# Nanobody mutations against ribonuclease P protein component 4

The target is ribonuclease P protein component 4: MRSRDKPDWQKKIAQERIDILFDLAKKELRKHPERSKRYVQLARKIGLRYNIRFSKEEKRKFCKSCNTLLVPGYTSEVRLDKKTHAMSIKCLECNTIYRYPYK

The starting nanobody, numbered sequentially rather than by an antibody scheme: EVQLLESGGGEVQPGGSLRLSCAASGFTFSSNLMSWYRQAPGKQREWVSTISIRGSTYYAESVKGRFTISRDNAKNTLYLQMSSLRAEDTAVYYCATSAGPASGITEEFFAYWGQGTLVTVKP

This is the structural model for those sequences.
Amino acid sequence: MRSRDKPDWQKKIAQERIDILFDLAKKELRKHPERSKRYVQLARKIGLRYNIRFSKEEKRKFCKSCNTLLVPGYTSEVRLDKKTHAMSIKCLECNTIYRYPYK
Amino acid sequence: EVQLLESGGGEVQPGGSLRLSCAASGFTFSSNLMSWYRQAPGKQREWVSTISIRGSTYYAESVKGRFTISRDNAKNTLYLQMSSLRAEDTAVYYCATSAGPASGITEEFFAYWGQGTLVTVKP
């Protein structure tokens, strides 16, 4: 498990690369959606290699099933259920639904 | 083809300064991190400094405060400003990148190396 021994400077650069890839995924989403998915996929691979955990907020930005960048009203549908205090995010590319608690 | 050509090495007195350059071609320079490594006679190659795509800089502890890495994306050139040089800094200095032909962003950090430039700090 040599990935656990990565120097701190490599982890910081890996995080920068992850941030760049998500920016590119957003920039390319409308013209080149398959390229956008590839950028998300690459960001996730870098995170695994350098043992970088995505925050809850970062995880909600993409579909874990198909790597689609989730944009409410475009690639995702967001619904709030006031009765259960849950938010659901549906990926419109693959129809996978993610549920999260809210206030 | 990725090409990296270091220059600016030479002999210097202790406490002196040198500026190394690395001319890069065959890849998208601005989309790749760049690094300096060095190898002293009889020793393994060691990391010196890295500059990220967004311009963040990182240094080995042995050179921190004395060396400054920078880049000029318009000229496709990497620099290492070395000051307060010591005998221990004597080495062949190499620039390196993880450049790929397609995207310039990969999960590999270092795949390409220059041929090096010799820095000698006189005793």
């Amino acid at each position: 498990m040599r990935s656990r021994d990565k120097p701190d400077w490599q982890k910081k650069i890996a995080q920068e690369r992850i941030d760049i890839l998500f920016d590119l995924a957003k920039k390319e989403l409308r013209k080149h959606p398959e390229r956008s998915k590839r950028y998300v996929q690459l960001a996730r691979k870098i995170g695994l290699r350098y043992n970088i955990r995505f925050s809850k907020e970062e995880k909600r930005k993409f579909c874990k099933s198909c790597n689609t960048l989730l944009v409410p009203g475009y690639t995702s549908e967001v619904r709030l259920d006031k009765k259960t205090h849950a938010m659901s995010i549906k990926c419109l590319e693959c129809n996978t639904i993610y549920r999260y608690p809210y206030k | 083809e990725v090409q990296l050509l270091e220059s600016g090495g030479g002999e210097v007195q202790p406490g002196g300064s040198l500026r190394l350059s690395c001319a890069a071609s065959g890849f998208t320079f601005s989309s790749n991190l760049m690094s300096w490594y060095r190898q002293a006679p009889g020793k393994q190659r060691e990391w010196v400094s890295t500059i990220s795509i967004r311009g963040s800089t990182y240094y080995a502890e042995s050179v921190k405060g004395r060396f400054t890495i920078s880049r000029d994306n318009a000229k496709n050139t990497l620099y290492l400003q070395m000051s307060s040089l010591r005998a221990e800094d004597t080495a062949v200095y190499y620039c390196a990148t993880s450049a790929g032909p397609a995207s310039g962003i990969t999960e590999e950090f270092f795949a390409y190396w220059g041929q090096g430039t010799l820095v000698t700090v006189k005793p």

Nothing here is measured; all structures and effects on binding are a model's predictions.

## Thr50 to Arg

Q: What happens when the binder's Thr50, in CDR2, becomes Arg?

A: Predicted affinity is far lower than for the starting design. Thr50 rests against the target's Trp9 and Ile13, while the mutant has no reliable pose. A long, charged side chain probably fits this hydrophobic spot poorly.

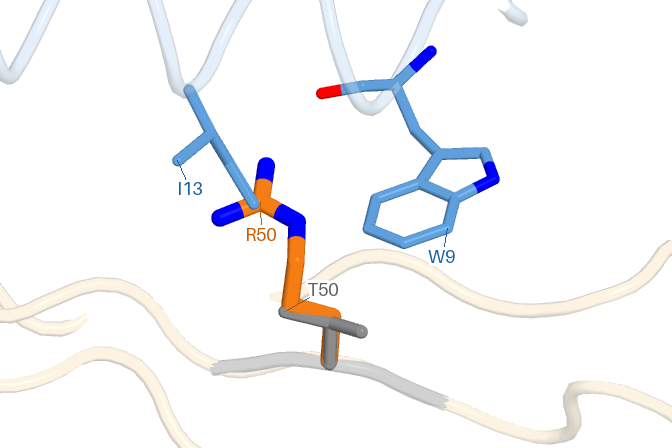
Thr50 to Arg on the earlier pose, with the old side chain gray, the new one orange, and target Trp9 and Ile13 blue. The close-ups each come from a single predicted structure, whose polar contacts are dashed; the discussion ignores those that don't recur across predictions.

## Thr106 to Asp

Q: How does Thr106 to Asp, in CDR3, fare?

A: Predicted affinity is about the same. A backbone hydrogen bond to target Arg17 gives way to salt bridges with Lys6 and Arg49. The pose shifts, and contacts gained along CDR3 may simply offset those lost.

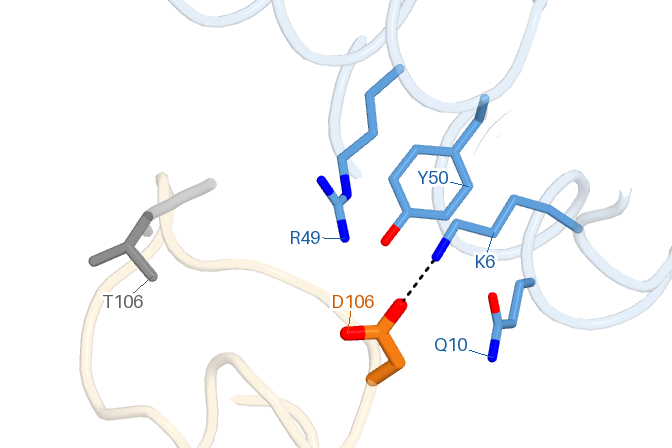
Thr106 to Asp in the new pose, near target Lys6, Gln10, Arg49 and Tyr50.

## Ile105 to Tyr

Q: What does an aromatic ring do in place of CDR3's Ile105?

A: It leaves predicted affinity essentially unchanged. Ile105 lies against target Ile20 and Leu21, whereas Tyr meets Ile46, apparently trading one hydrophobic contact for another. Binder Glu108 also loses its salt bridge to target Arg49.

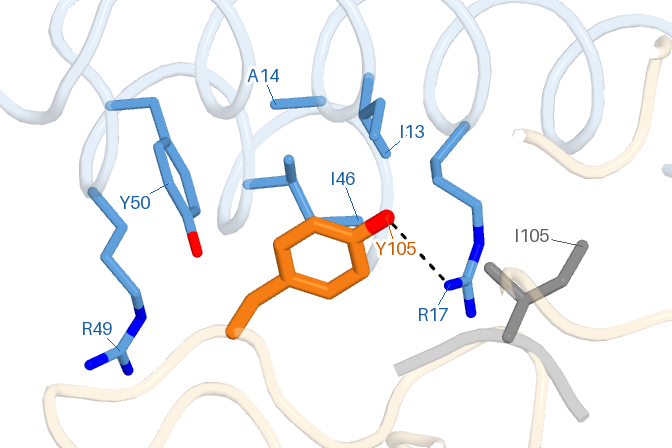
Ile105 to Tyr in the new pose, with target Arg17, Ile46, Arg49 and Tyr50.

## Glu107 to Asp

Q: Does shortening CDR3's Glu107 to Asp matter?

A: Predicted affinity hardly moves. Glu107 forms a salt bridge with target Lys45 and a backbone hydrogen bond to Tyr50, while Asp only grazes Arg49. Those bonds seem to contribute little.

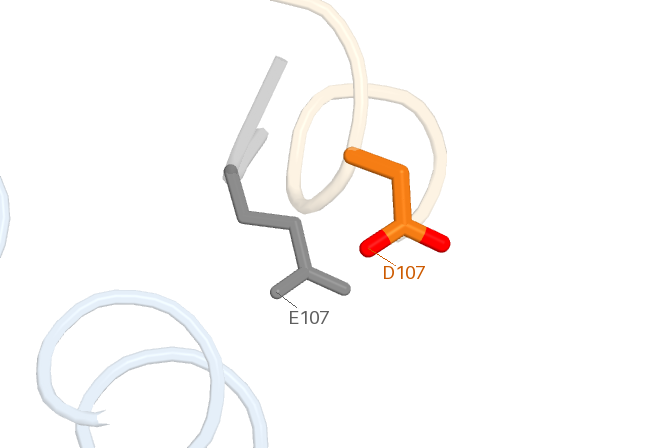
Glu107 to Asp in the new pose, with no target residue close enough to draw.

## Thr106 to Gln

Q: What follows from Thr106 to Gln?

A: The design has similar predicted affinity. The backbone hydrogen bond to target Arg17 disappears and Gln finds no lasting partner, suggesting that this bond is dispensable.

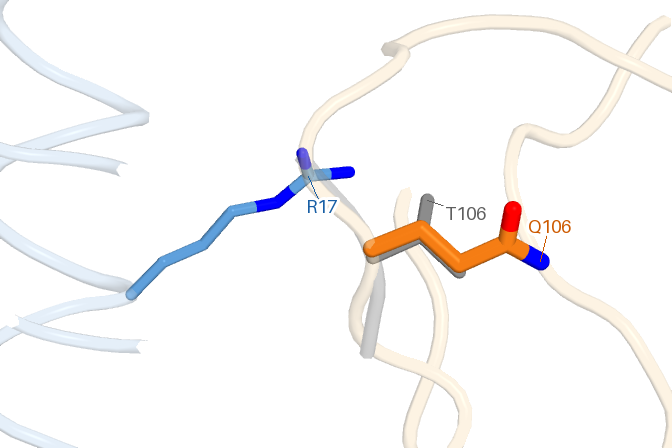
Thr106 to Gln beside target Arg17.

## Ser52 to Gln and Arg54 to Gly

Q: How do these CDR2 mutations fare together?

A: Predicted affinity is much lower, and the binder cannot be placed reliably. Originally, both residues hydrogen-bond to target Glu16, and Arg54 also touches Ile20 and pairs with Asp23. Crowding by Gln or loss of the salt bridge could be responsible.

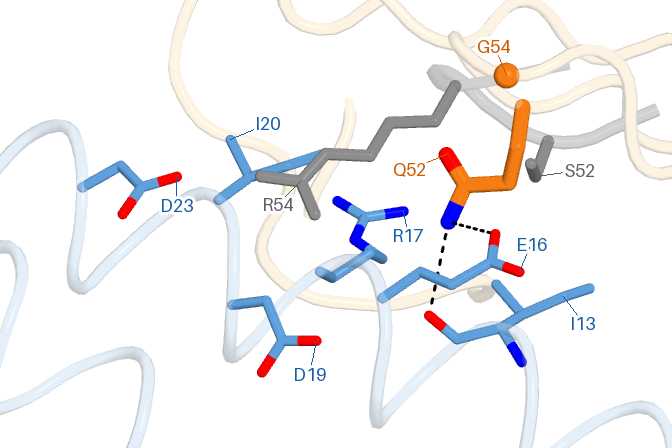
Ser52 to Gln and Arg54 to Gly, near target Glu16, Ile20 and Asp23.

## Ile53 to Asp

Q: What if CDR2's Ile53 becomes Asp?

A: Predicted affinity is lower. Ile53 leans on target Ile20 and bonds through its backbone to Glu16; the mutant's pose is uncertain. Asp plausibly sacrifices hydrophobic contact while bringing a negative charge toward that glutamate.

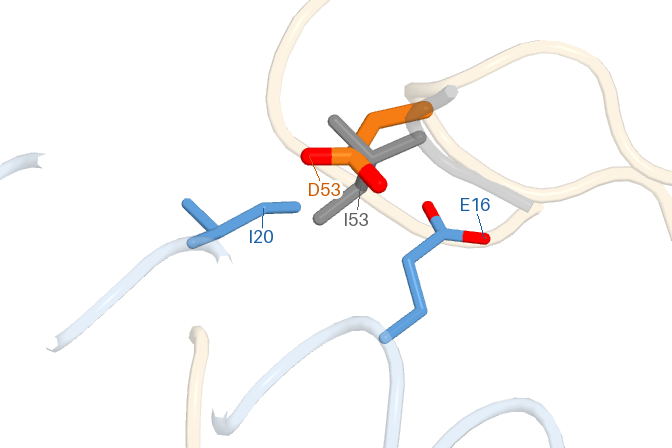
Ile53 to Asp on the earlier pose, beside target Glu16 and Ile20.

## Ile53 to Leu and Arg54 to Thr

Q: What comes of pairing Ile53 to Leu with Arg54 to Thr?

A: The pair lowers predicted affinity, and no dependable pose emerges. Both original residues contact target Glu16 and Ile20. Leu changes the hydrophobic shape and Thr cannot keep the salt bridge to target Asp23, but their effects are not separated.

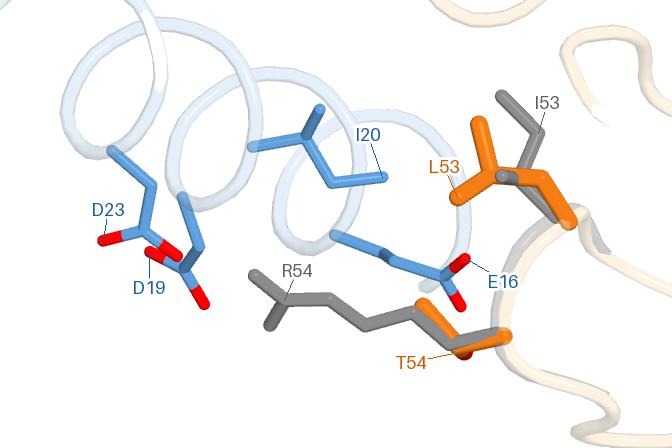
Ile53 to Leu and Arg54 to Thr on the earlier pose, near target Glu16, Asp19, Ile20 and Asp23.

## Glu107 to Tyr

Q: How does the binder respond to Glu107 to Tyr?

A: There is no real change in predicted affinity. Tyr lies against target Arg49 instead of bonding to Lys45 and Tyr50. Together with the Asp result, this suggests a tolerant position.

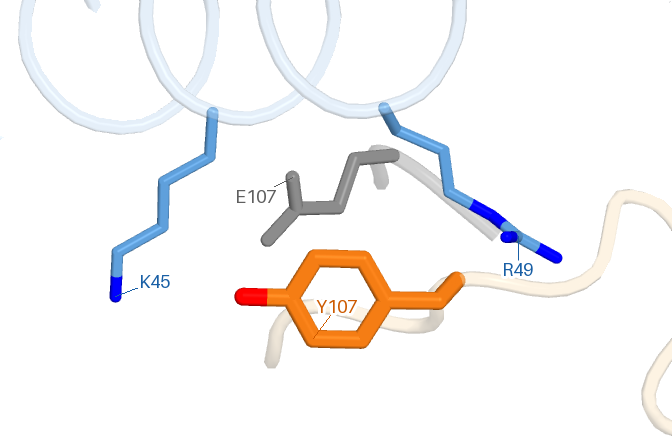
Glu107 to Tyr in the new pose, with target Lys45 and Arg49.

## Ser52 to Arg

Q: What is the effect of Ser52 to Arg?

A: Predicted affinity is far lower. Ser52 hydrogen-bonds to target Glu16, and although Arg offers a complementary charge, the mutant finds no convincing pose. There may be room only for a small side chain.

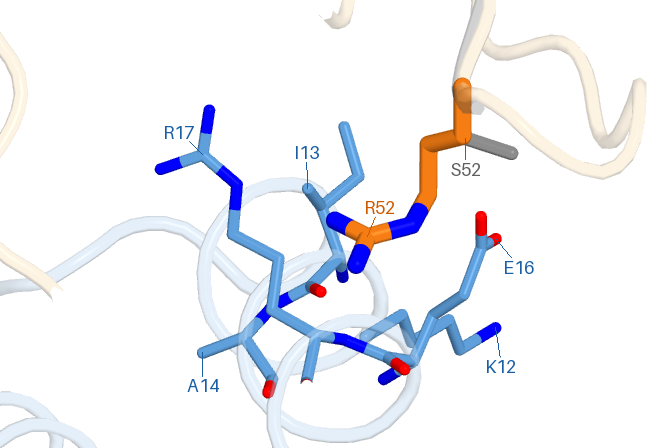
Ser52 to Arg on the earlier pose, near target Lys12, Ile13, Glu16 and Arg17.

## Pro101 to Ile and Thr106 to Asp

Q: The start is still the best design so far. How does this CDR3 pair compare?

A: Predicted affinity is higher, and both mutations carry forward. Pro101 has no steady partner, but Ile nestles against target Arg17, Ile20 and Leu21 and forms a backbone hydrogen bond to Arg17. Residue 106 swaps its bond to target Arg17 for a salt bridge with Lys6.

The pose shifts, moving binder Ile105 from target Leu21 toward Trp9 and Gln10. Since Asp106 alone makes little difference, the gain probably depends on Ile101 covering the hydrophobic patch, perhaps with Asp106's help.

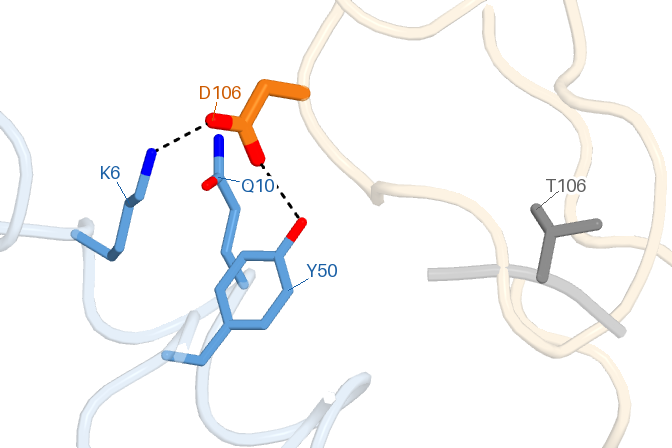
Thr106 to Asp in the new pose, near target Lys6, Gln10 and Tyr50.

## Ile105 to Leu

Q: With Ile101 and Asp106 in place, what does Ile105 to Leu do?

A: It gives higher predicted affinity and is kept. Ile105 touches target Trp9, Gln10, Ile13, Ala14 and Tyr50. Leu exchanges the Trp9 and Ala14 contacts for Arg17, retains a backbone hydrogen bond to Tyr50 and adds one to Gln10. Binder Ser98 and Gly100 also gain hydrogen bonds to target Arg17, so the different branching may seat the loop better.

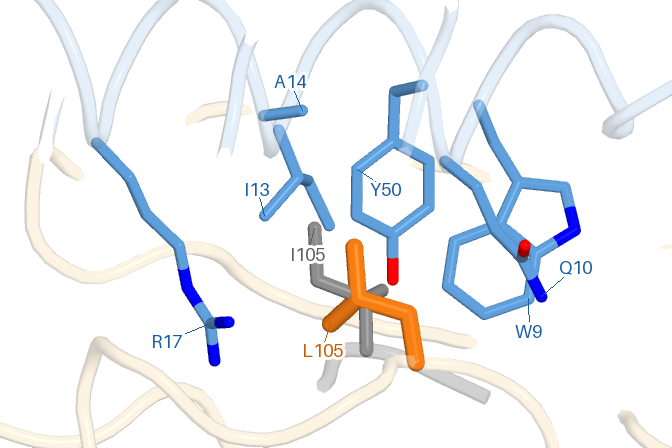
Ile105 to Leu among target Trp9, Gln10, Ile13, Ala14, Arg17 and Tyr50.

## Ser98 to Ile and Phe109 to Ile

Q: What happens when both CDR3 positions become Ile?

A: Predicted affinity is lower than for the best design so far. Ile98 only brushes target Arg17, lacking the hydroxyl for Ser's hydrogen bond, and binder Asp106 loses its bond to target Gln10. Residue 109 has no stable contact before or after. The lost bonds may explain the decline, though neither mutation is tested alone.

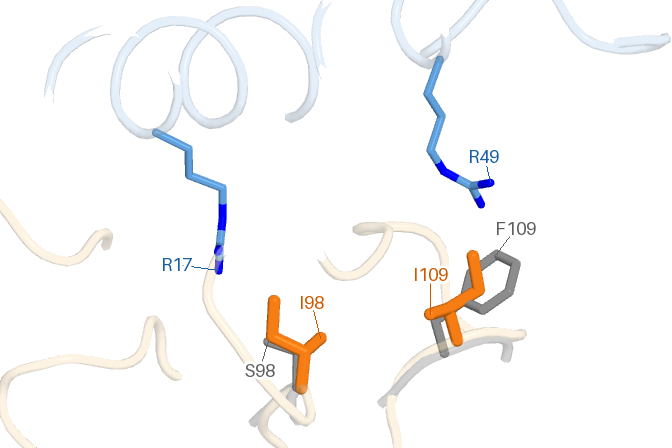
Ser98 to Ile and Phe109 to Ile, with target Arg17 and Arg49.

## Tyr58 to Ser

Q: How does Tyr58 to Ser, in CDR2, turn out?

A: Much lower predicted affinity results. Tyr58 spans target Trp9, Lys12 and Ile13, whereas Ser reaches only Trp9. The broad ring probably buries helix surface that a small polar residue leaves exposed.

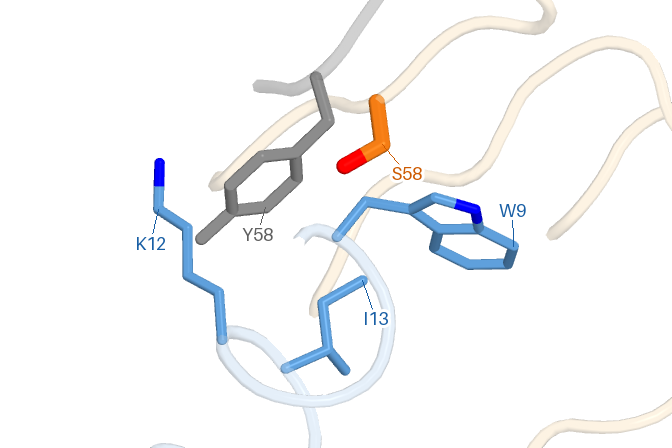
Tyr58 to Ser beside target Trp9, Lys12 and Ile13.

## Ala102 to Asp

Q: Does Ala102 to Asp, in CDR3, make a difference?

A: Predicted affinity stays level, so Ala remains. Ala lightly touches target Arg17 and Leu42; Asp sits against Leu42 and makes a backbone hydrogen bond to Arg49. The added contact brings no evident benefit.

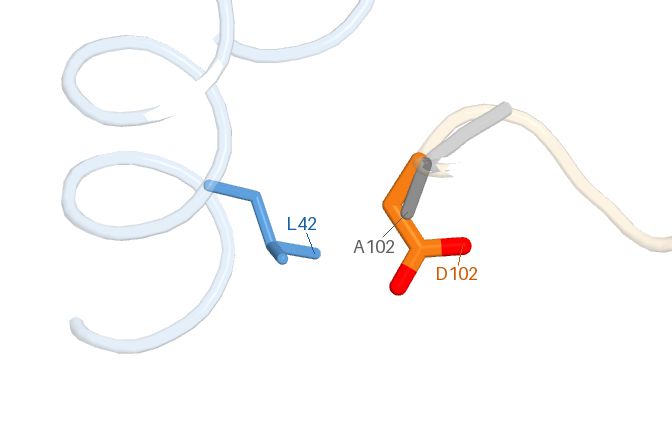
Ala102 to Asp next to target Leu42.

## Ile101 to Gly and Leu105 to Phe

Q: What results from combining Gly at 101 with Phe at 105?

A: The design's predicted affinity is far lower. Gly loses Ile101's hold on target Arg17, Ile20 and Leu21. Phe105 leaves target Gln10, Ile13 and Tyr50 to lie against Arg17, Leu21 and Ile46, and nearby hydrogen bonds vanish. Either Gly's flexibility or Phe's bulk could unseat the loop.

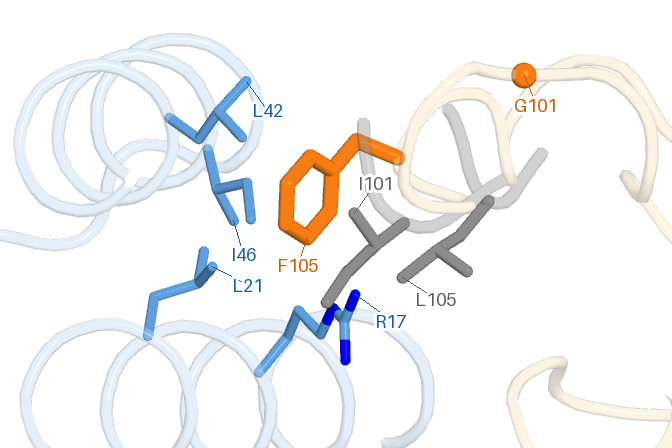
Ile101 to Gly and Leu105 to Phe in the new pose, with target Arg17, Leu21, Leu42 and Ile46.

## Thr50 to Asn and Leu105 to Trp

Q: How does a design with Asn50 and Trp105 compare?

A: It is far lower in predicted affinity, with no trustworthy pose. Thr50 touches target Trp9, and Leu105 fits among Gln10, Ile13, Arg17 and Tyr50. Asn may be too polar or Trp too large; the pair cannot tell us which.

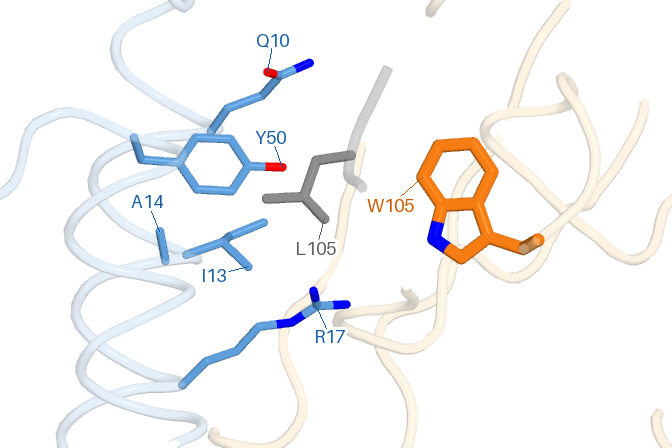
Leu105 to Trp on the earlier pose, among target Gln10, Ile13, Ala14, Arg17 and Tyr50.

## Ser56 to Ile and Asp106 to Tyr

Q: What about Ser56 to Ile in CDR2, alongside Asp106 to Tyr?

A: Predicted affinity is much lower, and the pose is unresolved. Ser56 only skims target Glu16, while Asp106 pairs with Lys6 and hydrogen-bonds to Gln10. Losing that charge is a plausible cause, but so is added bulk at either position.

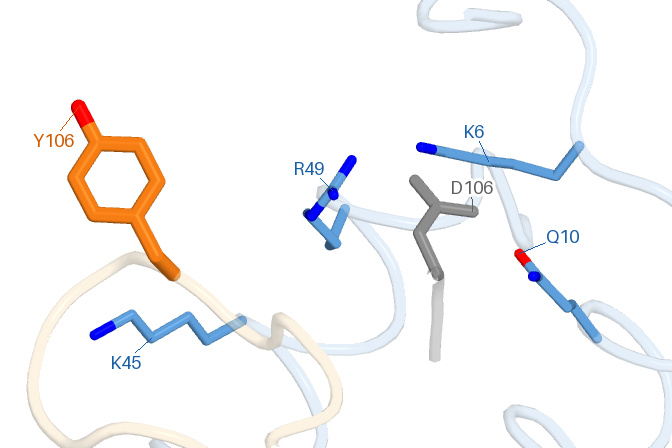
Asp106 to Tyr on the earlier pose, near target Lys6, Gln10, Lys45 and Arg49.

## Phe109 to Asp

Q: What does Phe109 to Asp do in CDR3?

A: Predicted affinity is higher, and the mutation is kept. Phe109 has no persistent target contact in the best design so far, whereas Asp forms a salt bridge with target Arg49. Replacing an idle ring with a complementary charge likely explains the gain.

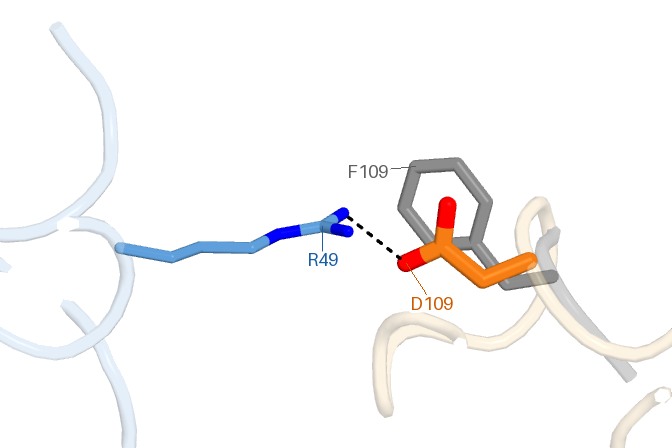
Phe109 to Asp beside target Arg49.

## What this target wants from a binder

The best design overall carries Pro101 to Ile, Ile105 to Leu, Thr106 to Asp and Phe109 to Asp: EVQLLESGGGEVQPGGSLRLSCAASGFTFSSNLMSWYRQAPGKQREWVSTISIRGSTYYAESVKGRFTISRDNAKNTLYLQMSSLRAEDTAVYYCATSAGIASGLDEEDFAYWGQGTLVTVKP

Its predicted affinity is far higher than the start's, and its interface is modelled with moderate confidence.

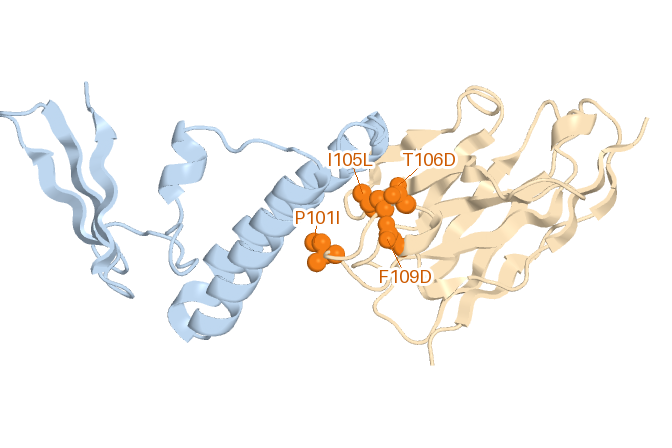
The whole final complex, with the target pale blue, the binder pale orange and the mutated side chains as orange spheres.

In CDR2, the predictions favor compact Thr50 and aromatic Tyr58 against target Trp9 and Ile13, supported by framework Trp47. They also favor small, polar Ser52 at target Glu16, hydrophobic Ile53 at Ile20, and positive Arg54 near Asp23.

In CDR3, they favor aliphatic side chains: Ile101 over target Ile20 and Leu21, and Leu105 by target Ile13 and Tyr50. Binder Ser98 supplies a hydrogen bond to target Arg17, while acids at 106 and 109 meet target Lys6 and Arg49. Positions 102 and 107 appear tolerant of the mutations tried.

The predictions argue against Arg at binder position 50 or 52, an acid at 53, and losing the ring at 58. Less certainly, because the evidence comes from paired mutations, they discourage removing Arg54, Ser98, Ile101 or Asp106, or replacing Leu105 with a large aromatic residue.